# Shaping a nanobody against a Sphingomonas GFA family protein

A lone tryptophan lies among the strands of the target site, with cysteines and charged loops around it. The target is a GFA family protein from Sphingomonas, and the binder is a nanobody. All structures and binding effects described here come from computation, not experiment.

Target sequence: MSVQGSCHCGRVRFSVPEMPREVKSCGCSICRKLGNLTAYCHPDDFKLAPESEAALSRYSHGDRMIALCFCATCGCSTHWHALPERFADCFPEGEAPRLGFNARLLDGFDAGAVQVIVTGGREG

Starting nanobody: QVQLQESGGGLVQPGGSLTLSCAASGYTISNYAMGWFRQAPGKENEGVAAISSKRGIATYADSVKGRFTISRDNAKDTVYLRMNSLKPEDTAIYYCASLWLFGLSGFGYDYWGQGTQVTVSS

A model of the two together, with the target as the first chain:
Amino acid sequence: MSVQGSCHCGRVRFSVPEMPREVKSCGCSICRKLGNLTAYCHPDDFKLAPESEAALSRYSHGDRMIALCFCATCGCSTHWHALPERFADCFPEGEAPRLGFNARLLDGFDAGAVQVIVTGGREG
Amino acid sequence: QVQLQESGGGLVQPGGSLTLSCAASGYTISNYAMGWFRQAPGKENEGVAAISSKRGIATYADSVKGRFTISRDNAKDTVYLRMNSLKPEDTAIYYCASLWLFGLSGFGYDYWGQGTQVTVSS
């Protein structure tokens, strides 16, 4: 059974296959400022509501490998994906494709009930 | 549960060589890309080398290309970084990491270890 998520204002809505049992808190320079709790799924399993595409803005930094997506109205960070032209660089032959999403946006998400893995935690 | 433990760091003269090892426990690396990252004092983490899970495709930062070689031994759940022609600017704490996104982006890692110090003294 899929799990629904949305930004605060409701303009960006999506679903993922299941509630994640673990999430990542990444300490890299962008992620520590965003505050996301990240889970992953195959890009084909992340279902963005059709009308939500127009509500998104995207940010790409550094080597321009991925787009960080957020609601253009309320600012909630929602998900990120490999840029189409960089896909083979991100997921060379044999690697399973992945998309990251902000689990905080999922209906019923409880950060106290999941395993939070701090990545880049050597900085902390 | 998951642990990545780096070893092999130390003090070496310019032009010297070291080989770093990263042993995984509670974690089978065969399905995951792996990488080496480093952090010098006062600097942000930078990706040094990454190696893909299946084909062993490797990529390197421009600053180390031709001098460093990443390799993996999936049977031992171990990743290596052979470092040759070391320079003072290579001085840093080196971290092994598992990657959810192949490449040298500081964004794309899942787990990483405690780090091992490499010091190249003039």

Numbering runs sequentially along each chain, without an antibody scheme. Each candidate is made from, and compared with, the best design so far, called the working design.

## What do W to Y at position 100 and F to M at position 102 do?

The modelled interaction gets much stronger, and both CDR3 mutations are kept. Tyrosine gives up tryptophan's hydrogen bond to target Y40 but still packs against Y40 and R98, adds W80, and hydrogen-bonds to K24 and R98. Methionine preserves phenylalanine's backbone bond to target C90 and its packing against C90 and P92. The new contacts center on position 100, but neither mutation can take sole credit.

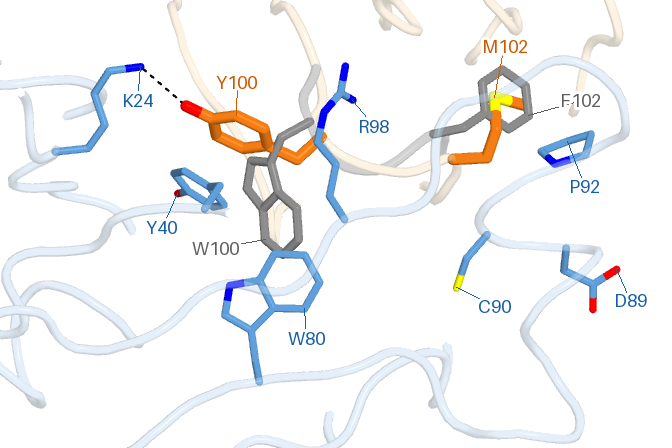
Positions 100 (W to Y) and 102 (F to M) near K24, Y40, C90 and R98, with old side chains gray, new ones orange and target residues blue. Throughout, dashed lines are the polar contacts of just the one model drawn; only those that persist from model to model count as bonds in the text.

## How about Y to F at position 32 with G to R at position 106?

Predicted binding weakens sharply, so the pair is dropped. Binder Y32, in CDR1, rests against target R98, while G106, in CDR3, makes no lasting contact. The candidate cannot be placed reliably, leaving it unclear whether the lost hydroxyl or the bulky arginine is responsible.

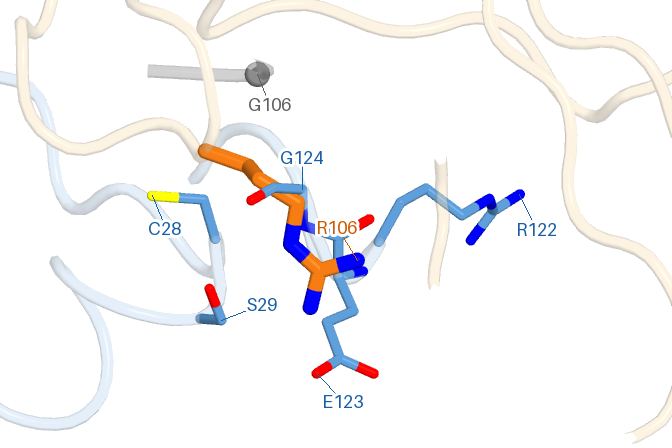
G to R at position 106, overlaid on the earlier pose near target C28, S29 and R122.

## What comes of D to N at position 110?

The modelled interaction strengthens, and asparagine stays. This CDR3 residue trades a salt bridge with target K24 for hydrogen bonds to it from both side chain and backbone. Nearby, binder F107 gains contact with target C31, and Y109 with C26, though a few other contacts lapse. A neutral amide may let the loop settle better along the strand.

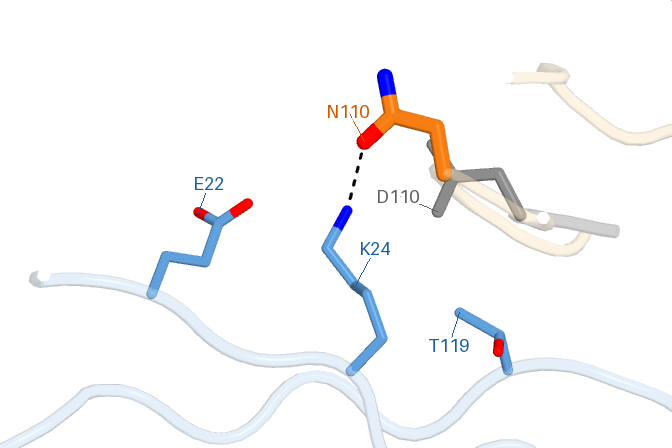
D to N at position 110, beside target E22, K24 and T119.

## And L to F at position 101?

Again the modelled interaction gets stronger, and phenylalanine joins the working design. Leucine at this CDR3 position touches target W80, C90 and F91. The ring keeps them all and also reaches I66, probably filling this hydrophobic patch more completely.

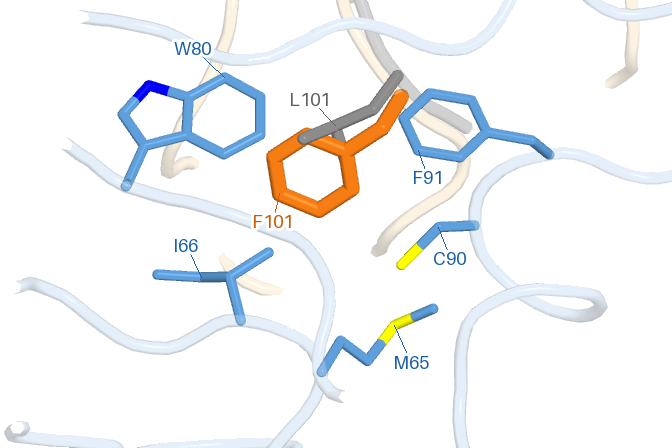
L to F at position 101, among target I66, W80, C90 and F91.

## What follows from S to R at position 52 with Y to I at position 111?

The modelled interaction is far weaker, and neither is kept. Binder S52, in CDR2, sits against target E95, and Y111, in CDR3, only grazes K24. Arginine might seem a natural partner for glutamate, but it needs much more room than serine. With no trustworthy pose, the two effects cannot be separated.

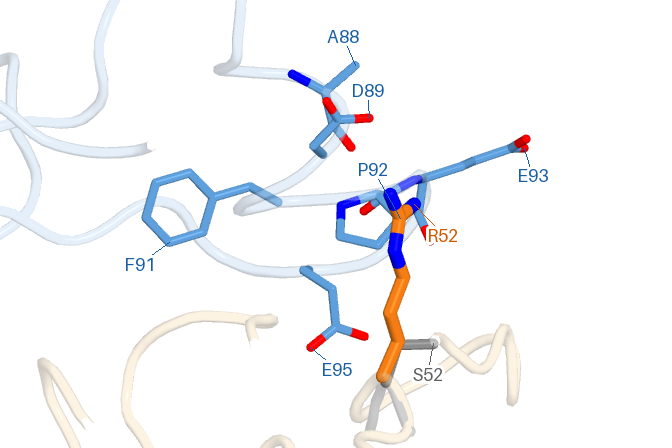
S to R at position 52, overlaid on the earlier pose near target P92, E93 and E95.

## What does L to Q at position 99 do?

It weakens the modelled interaction, so leucine remains. Either residue at this CDR3 position merely brushes target R98. Farther away, binder N45 loses contact with target E123, and I57 with P92. The local contacts do not explain the decline.

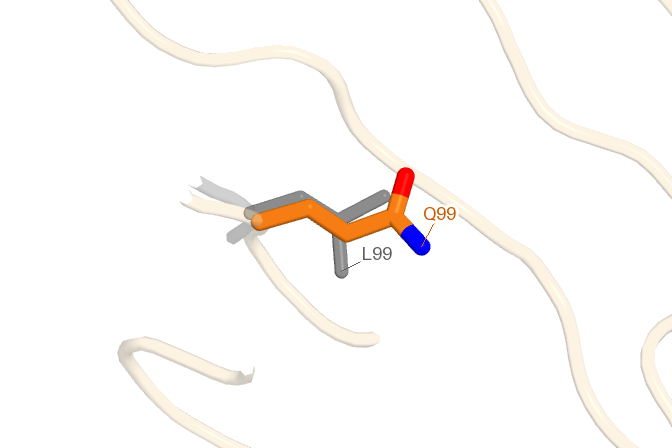
L to Q at position 99, with no target residue close enough to draw.

## How does R to H at position 55 fare?

Predicted binding holds about level, and the working design keeps arginine. In CDR2, histidine replaces the salt bridge to target E93 with a hydrogen bond to its backbone, and still packs against it. The charge pair appears dispensable here.

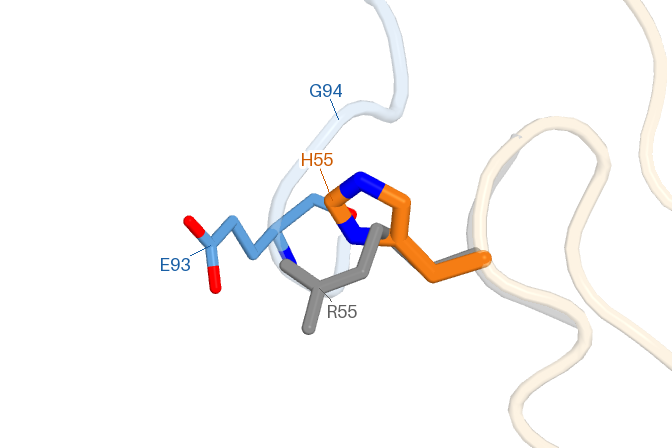
R to H at position 55, next to target E93 and G94.

## What about Y to W at position 100 with F to L at position 101?

Restoring these starting residues makes the modelled interaction weaker, and the candidate is set aside. Tryptophan lacks tyrosine's hydrogen bond to target K24, and leucine no longer reaches I66. Binder Y109 also loses C26 and C28. The result agrees with the earlier gain from F101, though the share due to position 100 is unknown.

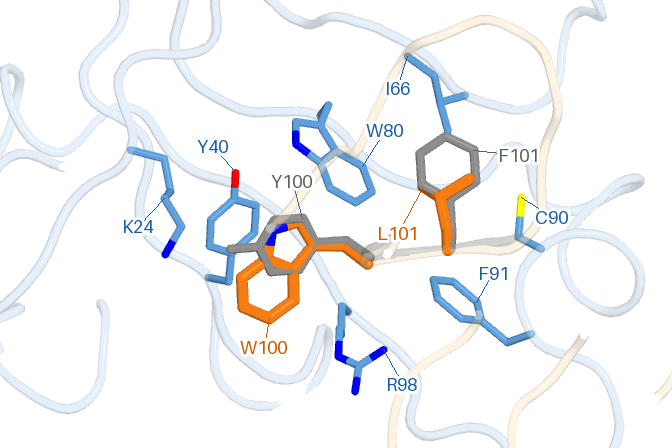
Y to W at position 100 and F to L at position 101, near target K24, Y40, I66 and W80.

## What happens with S to P at position 105?

The modelled interaction weakens greatly, with no dependable pose, so serine stays. It has only a faint contact with target D63, which suggests that the cost lies in CDR3's shape. Proline restricts the backbone and removes an amide hydrogen, either of which could upset the loop.

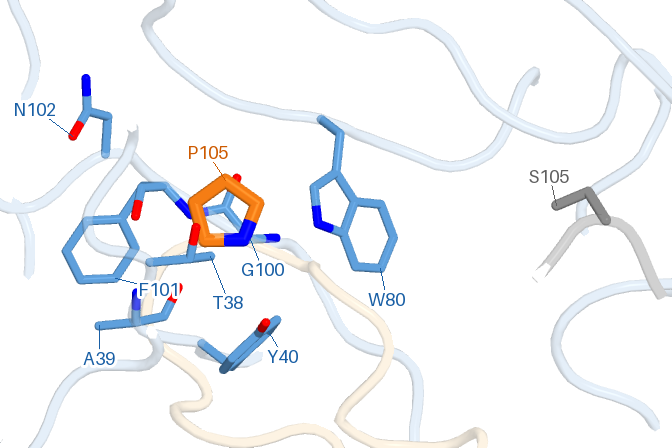
S to P at position 105, overlaid on the earlier pose near target T38, Y40 and W80.

## How do Y to F at position 100 and F to Y at position 107 fare?

Together they weaken the modelled interaction and are discarded. Binder F100 loses the hydrogen bond to target K24 but still packs against Y40 and R98. The bigger shift is at CDR3 position 107, where phenylalanine nestles among target C31, I66, L68 and W80, but tyrosine moves over to I30 and H61. Its hydroxyl may be a poor match for that nonpolar pocket.

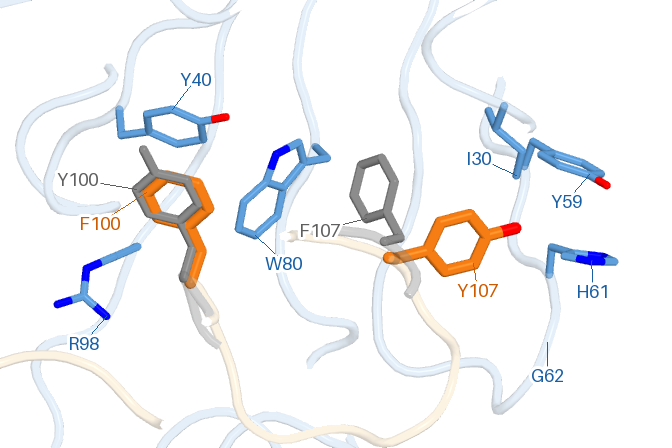
Y to F at position 100 and F to Y at position 107, with target I30, Y40, H61 and W80.

## And Y to F at position 100 alone?

The modelled interaction is essentially unchanged, and tyrosine is retained. Phenylalanine packs against target K24, Y40, W80 and R98 and keeps the backbone bond to R98. The hydroxyl's bond to K24 thus seems to add little, which points to position 107 as the likely cause of the previous loss.

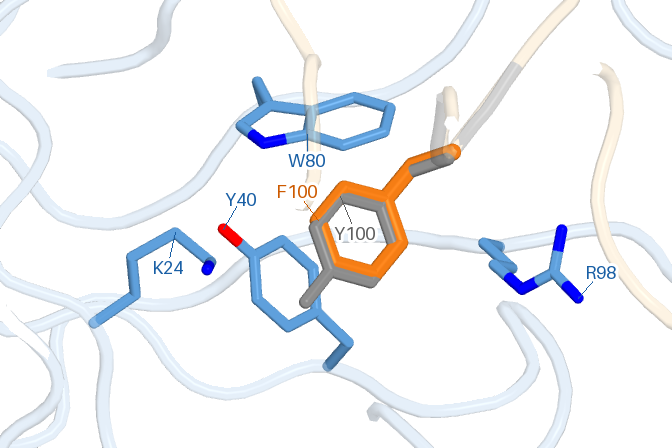
Y to F at position 100, among target K24, Y40, W80 and R98.

## What does G to D at position 108 do?

The modelled interaction grows stronger, and aspartate is carried forward. Glycine at this CDR3 position makes no consistent contact. Aspartate packs against target C31 and Y40 and hydrogen-bonds to Y40 and W80. Both aromatics carry hydrogen-bond donors, which plausibly makes a carboxylate a good fit at the edge of the hydrophobic patch.

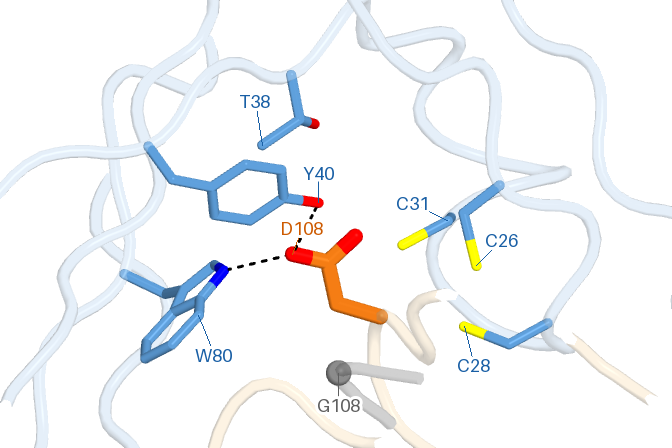
G to D at position 108, near target C31, Y40 and W80.

## What comes of S to L at position 52?

Predicted binding drops steeply, and serine stays. Where serine lies against target E95, leucine yields no reliable pose. It may crowd the spot where CDR2 meets the target loop, and it has no polar group to offer the glutamate.

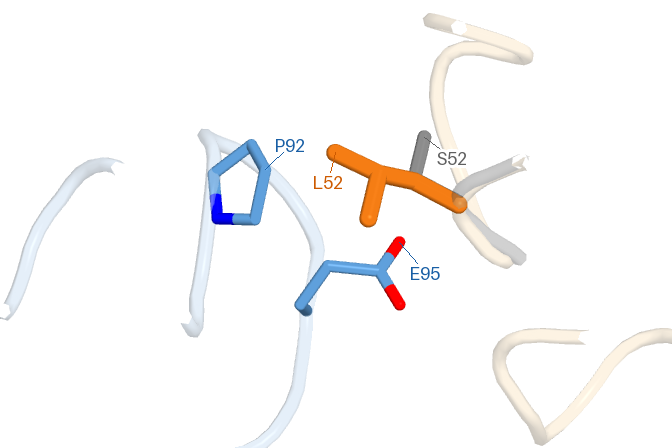
S to L at position 52, overlaid on the earlier pose beside target P92 and E95.

## And S to Y at position 52?

This too leaves the modelled interaction much weaker, without a credible pose, and is dropped. Tyrosine has a hydroxyl, like serine, but on a large ring. Charged, aliphatic and aromatic replacements all fare badly beside target E95, so size is the likeliest shared problem.

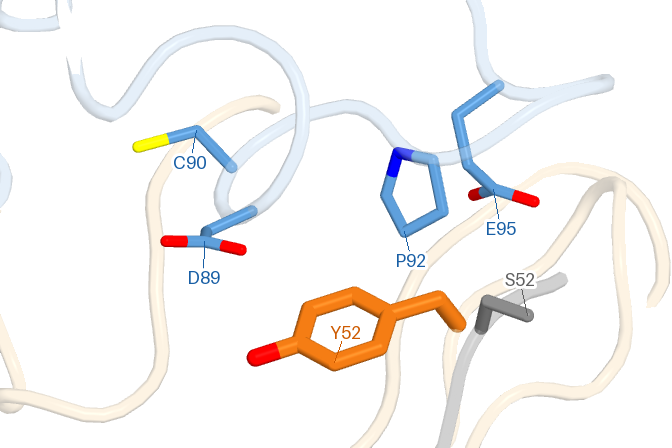
S to Y at position 52, overlaid on the earlier pose near target C90, P92 and E95.

## How does Y to E at position 100 fare?

The modelled interaction stays about the same, so tyrosine remains. Glutamate loses contact with target W80 but forms salt bridges with K24 and R98, and binder D108 also pairs with K24. Charge pairing apparently makes up for the missing ring.

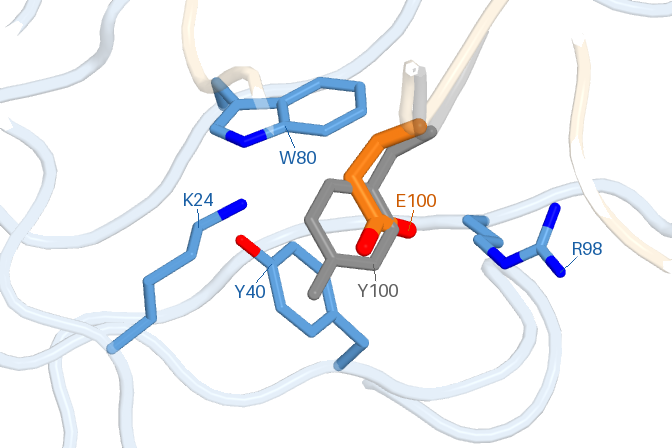
Y to E at position 100, with target K24, Y40, W80 and R98.

## What about S to R at position 105 with Y to F at position 109?

The modelled interaction becomes far weaker, and both CDR3 mutations are rejected. Arginine, like serine, only skims target D63. Binder Y109 packs against target C26, C28 and T119 and hydrogen-bonds to the G120 backbone, whereas F109 holds no lasting contact. The pose shifts, and CDR1 loses its hold on target R98. The missing hydroxyl may matter, but arginine could equally disturb the loop.

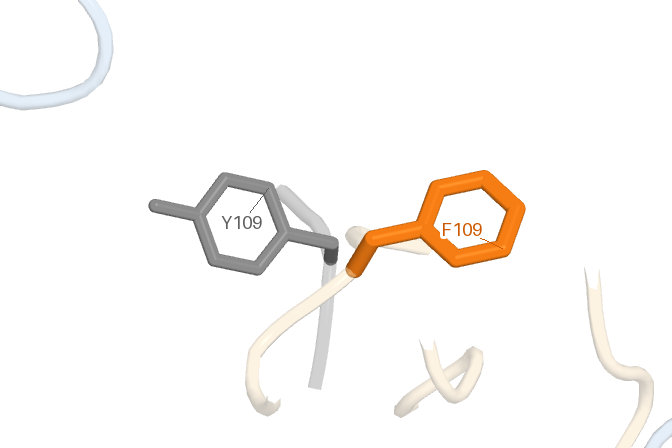
Y to F at position 109, with the old binder overlaid on the new pose and no target residue close enough to draw.

## Which design comes out best?

It carries Y100, F101, M102, D108 and N110, all in CDR3. Its modelled interaction is far stronger than that of the starting nanobody, and its interface is predicted with confidence.

Final nanobody: QVQLQESGGGLVQPGGSLTLSCAASGYTISNYAMGWFRQAPGKENEGVAAISSKRGIATYADSVKGRFTISRDNAKDTVYLRMNSLKPEDTAIYYCASLYFMGLSGFDYNYWGQGTQVTVSS

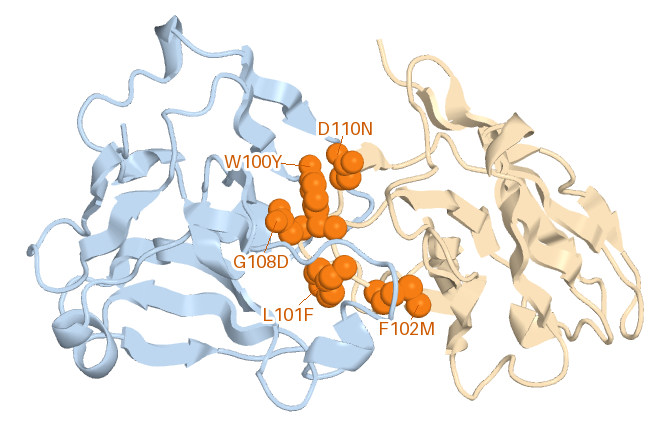
The final complex, with the target pale blue, the binder pale orange and side chains that differ from the start as orange spheres.

## What does this target want from a binder?

The predictions favor a CDR3 that covers the hydrophobic surface around target I66 and W80 with phenylalanines at binder positions 101 and 107, while M102 holds the C90 backbone. Polar partners suit the rim: D108 for target Y40 and W80, and N110 for K24. Binder position 100, between target K24 and R98, accepts tyrosine, phenylalanine or glutamate. CDR2 grips the loop from P92 to E95, with a small serine at binder position 52 and either arginine or histidine at 55.

The same predictions argue against bulk at binder position 52, proline at 105, glutamine at 99 and probably tyrosine at 107. Keeping Y32, G106, Y109 and Y111 is prudent, although each is changed only alongside another mutation.